Interviewer: The target is UPF0102 protein B6D55_00125, from unclassified Candidatus Omnitrophota.

Target sequence: MNKGRVYEEKASQFLSLKGYKILERNFFSSAGEIDIIAQDKRDLVFVEVKERKNTFYSPYEAVERNKRRKIIQTAKYYLLRRKIKNTPLRFDVVSITEGKNWRVYELIKDAFSVDE

Starting minibinder: MTKKEAIKLADKIIKEYIKELNKYYDNMDEETVLESYEVEGDQIKMKLLGIDIYIPSNPKYDKEDE

A model of the two together, with the target as the first chain:
């Protein structure tokens, strides 16, 4: 398991502890990949996992425009493949910052939308 | 890390957020930025400008703070 998959596992465990139901991990399409797909109450949530060292997520940091497009297209493919209709969607970011002897999780709910 | 260490890290994070925001805004302070702060047995949970931040702690070491 590469290092990116290790942090996706940590994010998955973290989200489960926060009440998310993990549905799928590493869902691929020709357009891109979604790290974690989960249910949070009524919302179907597509989660991007970021790893950081000794720097914290800025409250105004945005997912890069091309990355957002890829995630959205992959999410649309997931909906088609699973025949999911009429469910609220959300795009979250989990940022994991590691230092020498510590780890911090930042959860950004609704980090971007389809219209952005 | 201990709960005491996690609290110190939480304080550091709050200060860094404020410092970063003041590069773009004037007079950002803790009252404006920190929306909630909770010390739990196995983590610090806080919210800074809508972002949920969690700092795990090891309950095994928490007795030193009692």
């Amino acid at each position: 398991m590469n290092k990116g998959r290790v942090y996706e596992e940590k994010a998955s465990q973290f989200l489960s502890l926060k009440g998310y139901k993990i549905l799928e991990r590493n869902f691929f399409s020709s357009a891109g990949e979604i790290d974690i797909i989960a249910q949070d109450k009524r919302d179907l949530v597509f989660v991007e996992v970021k790893e950081r060292k000794n720097t914290f997520y800025s409250p105004y940091e945005a997912v890069e425009r091309n990355k957002r497009r890829k995630i959205i297209q992959t999410a649309k493919y997931y909906l088609l493949r699973r025949k999911i209709k009429n469910t609220p969607l959300r795009f979250d970011v989990v940022s994991i910052t590691e230092g020498k002897n510590w780890r911090v999780y930042e959860l950004i709910k609704d980090a971007f939308s389809v219209d952005e | 890390m201990t709960k005491k260490e996690a609290i110190k890290l939480a304080d550091k994070i709050i200060k860094e957020y404020i410092k970063e925001l003041n590069k773009y805004y004037d007079n950002m302070d803790e009252e404006t930025v920190l929306e909630s702060y909770e010390v739990e047995g196995d983590q610090i949970k806080m919210k800074l400008l809508g972002i949920d931040i969690y700092i795990p702690s090891n309950p095994k070491y928490d007795k030193e703070d009692e």

Designer: All structures and binding outcomes here are computed predictions, not measurements.

Interviewer: The first trial makes the binder mutations Y17L and Y25F. What do they do to affinity?

Designer: They sharply reduce predicted affinity relative to the starting design, our reference. Binder Y17 lies against target P59 and hydrogen-bonds to target E106 and the Y57 backbone, while binder Y25 touches target Y60. Leucine cannot make those bonds, but the variant has no reliable pose, so either mutation could be responsible.

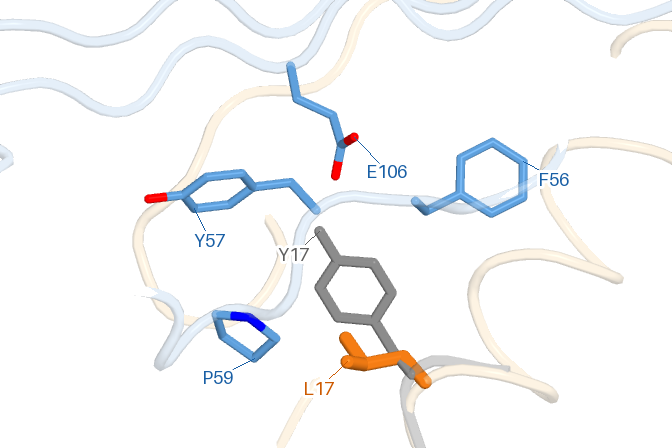
Y17L overlaid on the reference pose near target F56, Y57, P59 and E106, with the old side chain gray, the new orange and target residues blue. These views use one predicted model apiece and draw its polar contacts as dashes; the text follows the consensus of the predictions, so the two can differ.

Interviewer: Do L21V, L49M, D52A and I55L weaken or strengthen the grip?

Designer: They weaken the modelled grip greatly, leaving the binder's placement uncertain. Binder L21 normally covers target P59 and Y60, I55 meets target V104, and D52 pairs its backbone with target L107; L49 has no stable contact. Reshaping the two hydrophobic contacts may spoil the fit.

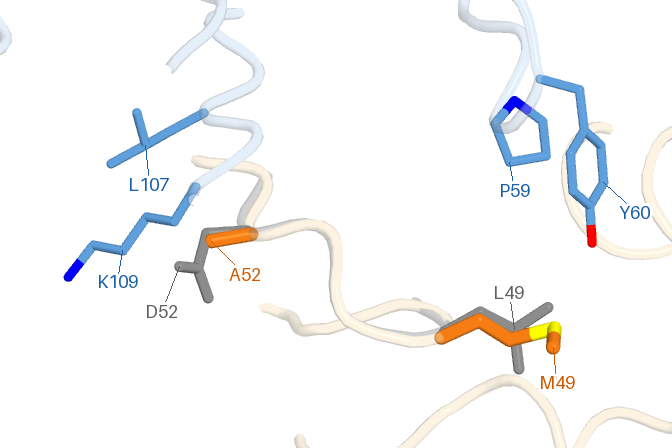
D52A and L49M, with target P59, Y60, L107 and K109.

Interviewer: True or false: Y17M with L49Q would outperform the reference.

Designer: False, they are predicted to roughly tie. Binder M17 loses tyrosine's hydrogen bonds but still rests on target P59, which binder Q49 now also reaches. Either those bonds are dispensable or the new contact compensates. The reference stays.

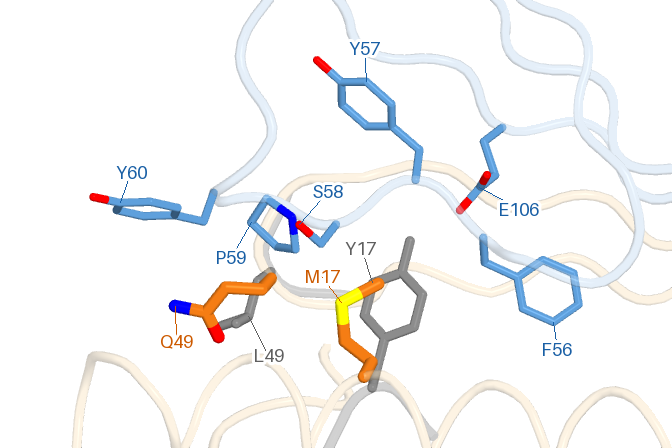
Y17M and L49Q, with target Y57, P59 and E106.

Interviewer: How do I51F and Y54H affect the favorability of binding?

Designer: It drops steeply in the prediction, with no dependable pose. Binder I51 fits against target P59 and I108, and binder Y54 against target F14 and K18. Phenylalanine might crowd the first site, or the more polar histidine might suit the second poorly.

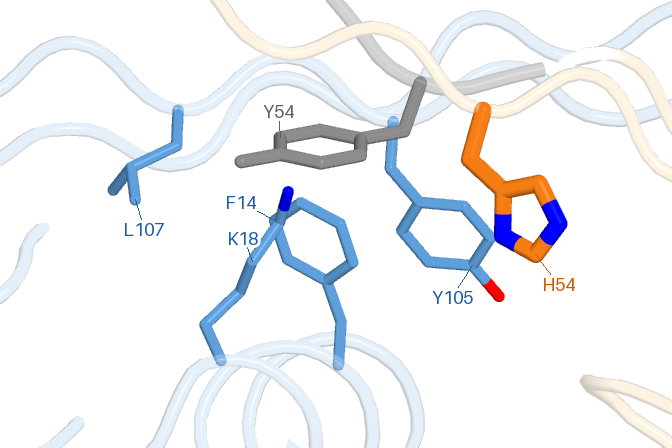
Y54H, with target F14, K18, Y105 and L107.

Interviewer: Would a variant with L9F, E16I, D52T and I53L outcompete the reference?

Designer: No, it is expected to lose heavily. Binder L9 sits against target W102 and V104, and binder I53 against target E106. Both change shape, but without a trustworthy pose the cause stays open.

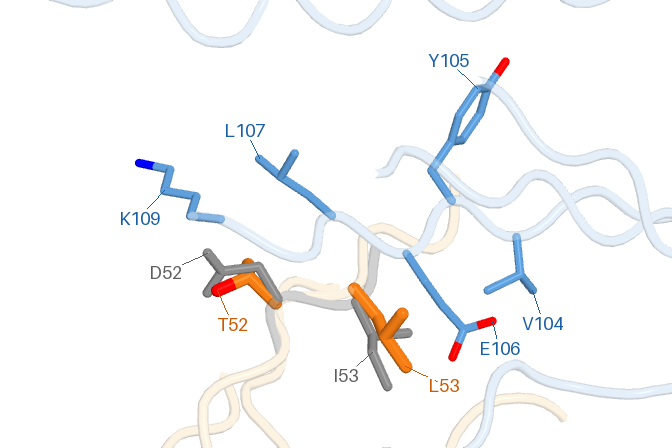
D52T and I53L overlaid on the reference pose, with target E106 and L107.

Interviewer: What do E16D and Y54F do to affinity?

Designer: They leave predicted affinity about the same, and neither is kept. Binder F54 preserves the contacts with target F14 and K18 and the backbone bond to Y105, suggesting the hydroxyl adds little. Binder residue 16, previously without a stable contact, just grazes target F56.

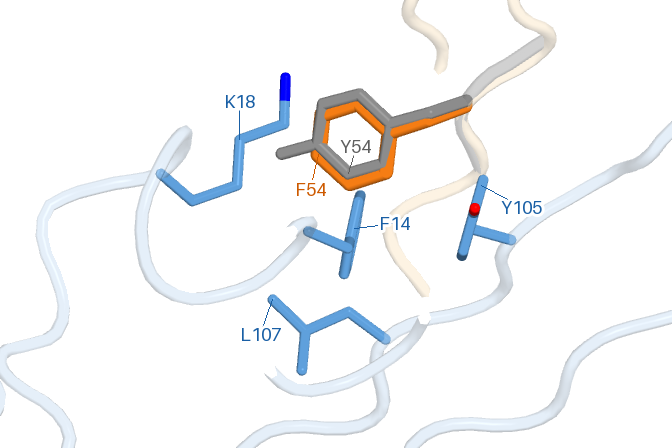
Y54F, with target F14, K18 and Y105.

Interviewer: Do L9V, Y17F, Y25L and P56N loosen or tighten the grip?

Designer: They loosen it severely in the model, and no clear pose emerges. All four alter contacting residues, including binder P56 against target Y105. Trimming several contacts at once may be too much.

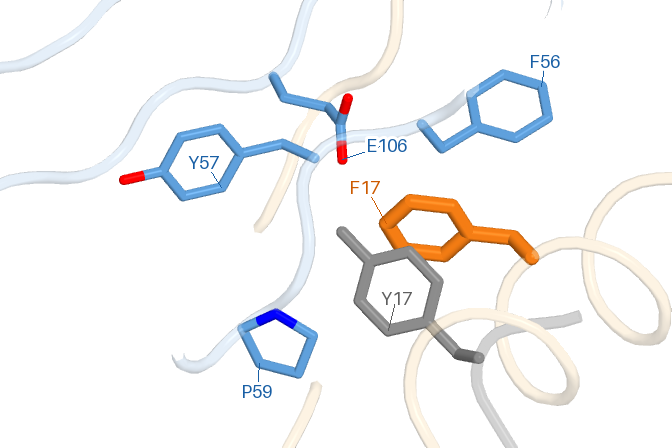
Y17F overlaid on the reference pose, with target Y57, P59 and E106.

Interviewer: True or false: Y25W with D52M would beat the reference.

Designer: False, it is predicted to underperform. Binder Y25 touches target Y60, where tryptophan would need more room. Binder D52 bonds to target L107 through its backbone, which methionine could also do, but the pose is too uncertain to tell.

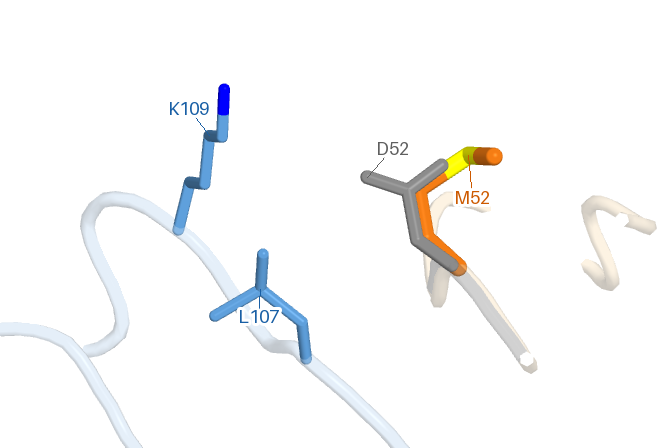
D52M, with target L107 and K109.

Interviewer: How does the favorability of binding respond to I51V and Y61S?

Designer: It goes up in the prediction, and this variant becomes the reference. Binder V51 keeps touching target I108 but lets go of target P59, while binder residue 61 has no persistent contact before or after. The contacts don't explain the gain.

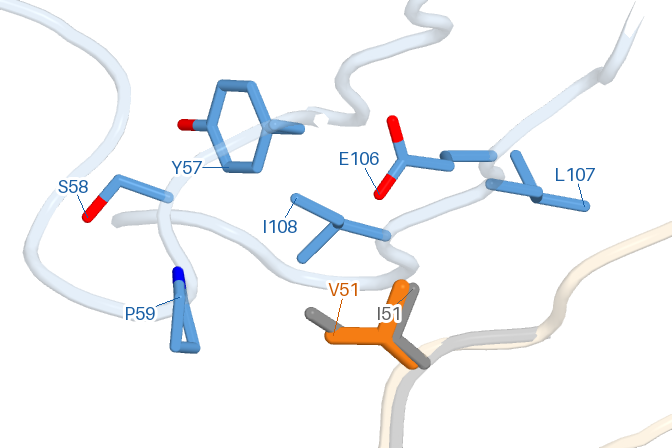
I51V, with target P59 and I108.

Interviewer: Would adding Y17F, E20G, I53V and I55A outcompete that new reference?

Designer: No, it should lose badly by the prediction, which finds no settled pose. Binder Y17 gives up the hydroxyl that bonds to target E106, and the other three shorten side chains touching target S58, E106 and V104. Glycine may also destabilize the binder's helix.

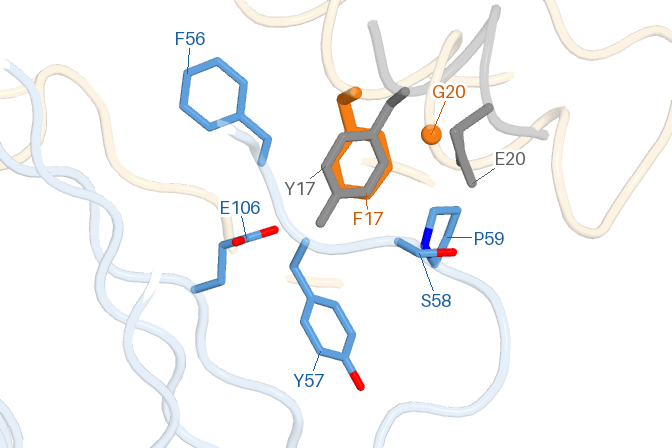
Y17F and E20G overlaid on the reference pose, with target S58, P59 and E106.

Interviewer: What happens to affinity with I13L, Y17L, Q43D and V51G?

Designer: Predicted affinity falls a long way, and the pose is unresolved. In the reference, binder I13 contacts target F56 and V104, Q43 hydrogen-bonds to target K18, and V51 covers target I108. Glycine removes that cover and tends to weaken strands, one possible cause among several.

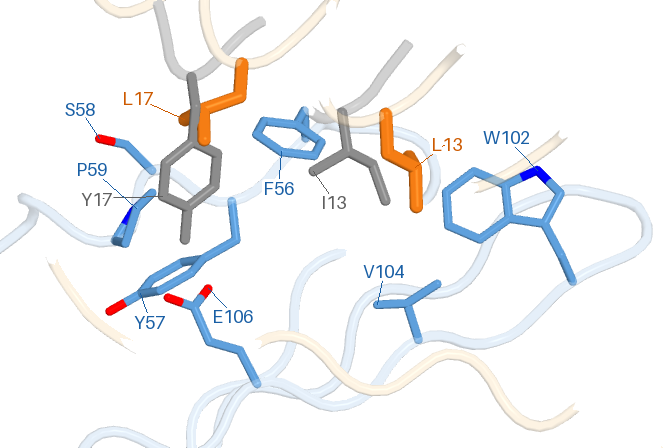
Y17L and I13L, with target F56, P59, V104 and E106.

Interviewer: Do I13F, V51N, I53L and P56R weaken or strengthen the grip?

Designer: They weaken the computed grip, and the binder shifts. Its F13 additionally reaches target W102, and R56 adds a backbone bond to target R103. But polar N51 leaves target I108, and binder M1, L9 and Y17 lose contacts with target W102, V104 and P59, respectively. The lost hydrophobic packing may outweigh the gains.

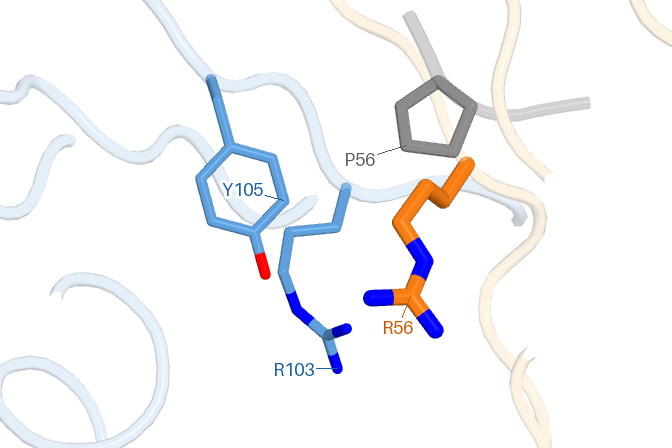
P56R, with target R103 and Y105.

Interviewer: True or false: I13M, E16Y, Y17F and D52P together would outperform the reference.

Designer: False, they are predicted to do far worse, with no credible pose. Binder I13 and E16 both touch target F56, and binder D52 pairs with the backbone of target L107. Proline lacks an amide hydrogen and could disrupt that pairing, though this trial doesn't isolate it.

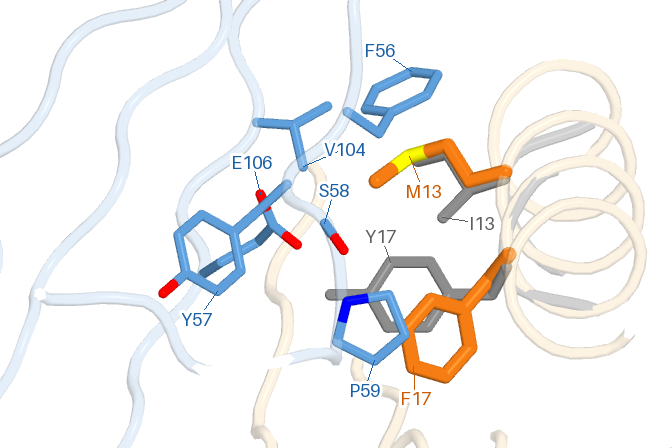
Y17F and I13M overlaid on the reference pose, with target F56, V104 and E106.

Interviewer: How do L9K, Y17F, Y24K and L49E affect the thermodynamics?

Designer: Modelled binding becomes much less favorable, and the placement is unreliable. Binder L9 and Y24 lie against target W102 and Y60, so lysines may bring poorly tolerated charge into those contacts. Binder F17 also cannot hydrogen-bond to target E106.

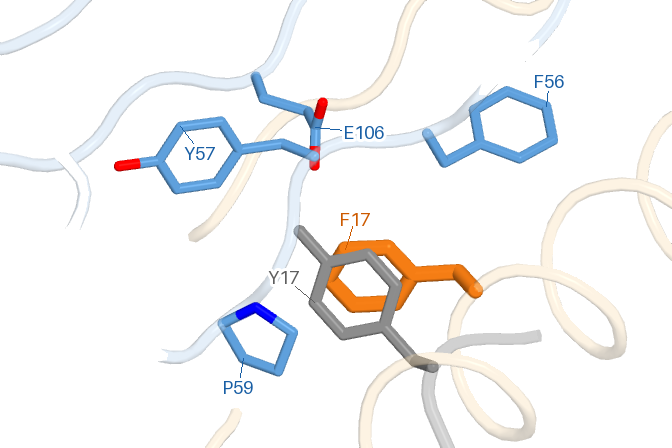
Y17F overlaid on the reference pose, with target F56, P59 and E106.

Interviewer: Would a variant with Y25D, L49M, Y54L and P56L outcompete the reference?

Designer: Yes, by a wide predicted margin, and all four carry forward. Binder L54 trades contact with target K18 for packing against Y105, keeping F14 and its backbone bond. Binder L56 still touches target Y105 and adds a backbone bond to R103, plausibly because leucine has the amide hydrogen proline lacks. Target K18 loses its bond to binder Q43 and forms a salt bridge with binder D52. Binder positions 25 and 49 make no lasting contact either way, so the strand changes are the likelier cause, though none is isolated.

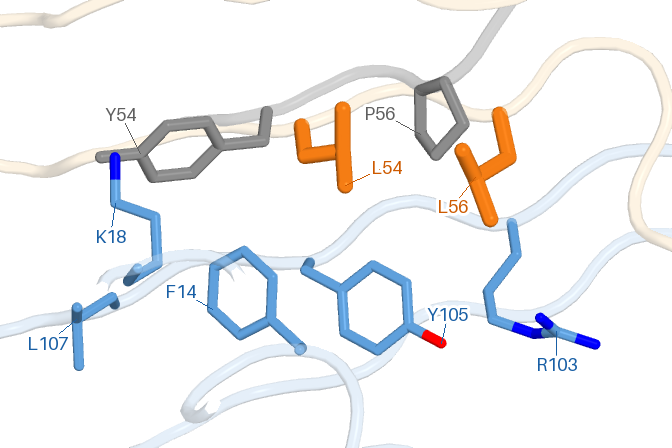
Y54L and P56L, with target F14, K18, R103 and Y105.

Interviewer: What do I13W, D52L, P59D and E64R do to affinity?

Designer: They reduce predicted affinity against the updated reference. Binder W13 touches more of the target and hydrogen-bonds to its E106. However, binder L52 forfeits the salt bridge to target K18, and binder D59 only brushes target N101, where proline lay against N101, W102 and R103. Those losses may dominate.

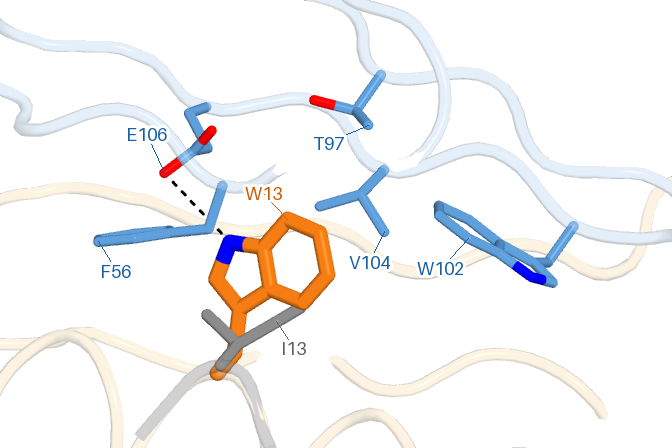
I13W, with target F56, T97, W102, V104 and E106.

Interviewer: Do I13Y and V51A tighten or loosen the grip?

Designer: They loosen the predicted grip greatly. Binder Y13 keeps target V104 but exchanges F56 for T55. Binder A51 touches target E106 instead of P59 and I108, both reached by valine in this reference. Two hydrophobic patches appear less well covered.

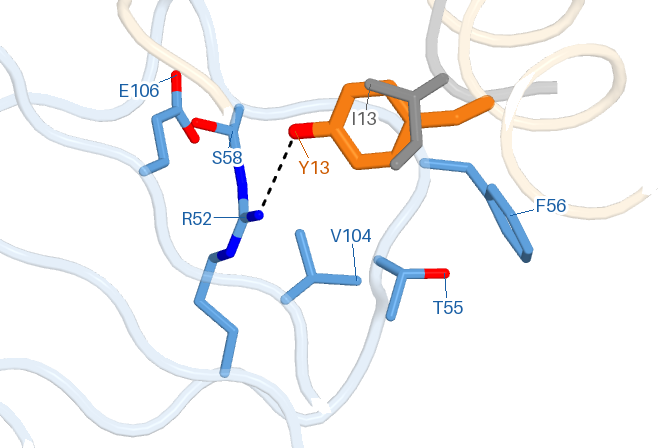
I13Y, with target T55, F56 and V104.

Interviewer: True or false: L21R, E64D, D65I and E66A would beat the reference.

Designer: False, the prediction is about even, so the reference stands. Binder R21 loses target P59 but stays against Y60 and hydrogen-bonds to it. In the binder's tail, D64 gains a salt bridge to target R103, and I65 skims target Q13. Gains and losses may cancel.

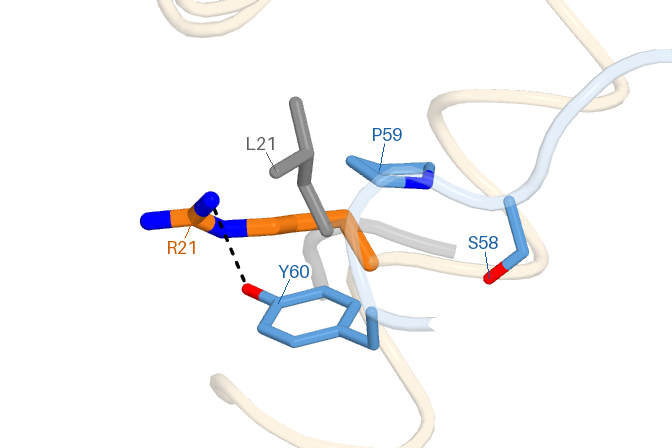
L21R, with target S58, P59 and Y60.

Interviewer: How do I53A and D62E affect the favorability of binding?

Designer: It falls sharply in the model. Binder I53 rests against target E106, whereas alanine scarcely reaches the target's strand, and binder Y17 loses its bond to E106 too. Binder residue 62 gives up only faint contacts with target K10 and R103, so the missing isoleucine seems the likelier cause.

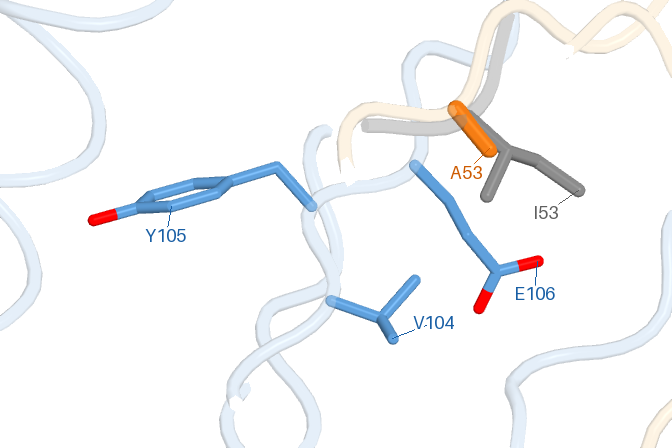
I53A, with target V104, Y105 and E106.

Interviewer: Which design is best overall?

Designer: The one carrying Y25D, L49M, I51V, Y54L, P56L and Y61S, predicted to bind far better than the start.

Final sequence: MTKKEAIKLADKIIKEYIKELNKYDDNMDEETVLESYEVEGDQIKMKLMGVDILILSNPKSDKEDE

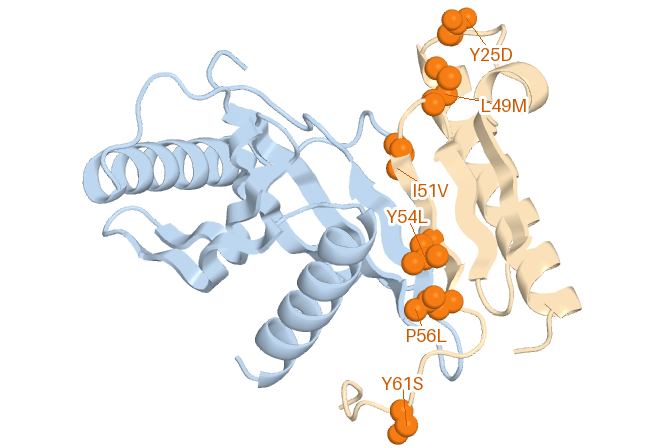
The final complex, with the target pale blue, the binder pale orange and side chains that differ from the start as orange spheres.

Interviewer: What does this target want from a binder?

Designer: The predictions favor a strand paired with the target's own, with binder positions 52, 54 and 56 making backbone bonds to target L107, Y105 and R103. Its side chains are mostly aliphatic: V51 against target P59 and I108, I53 against E106, L54 against F14 and Y105, I55 against V104, and L56 against Y105. An acidic residue at binder 52 complements target K18.

Alongside, they favor a hydrophobic helix face, with binder L9 and I13 covering target F56, W102 and V104, and binder Y17, L21 and Y24 covering target P59 and Y60. Binder Y17 adds hydrogen bonds, although methionine there ties in one combination, as does arginine at 21. The binder's own P59 rests against target N101 through R103.

They disfavor variants with tiny or polar residues at binder 51, alanine at 53, proline at 52, aromatics at 13, or leucine or phenylalanine at 17. Each comes with other mutations, so these are cautions rather than isolated effects.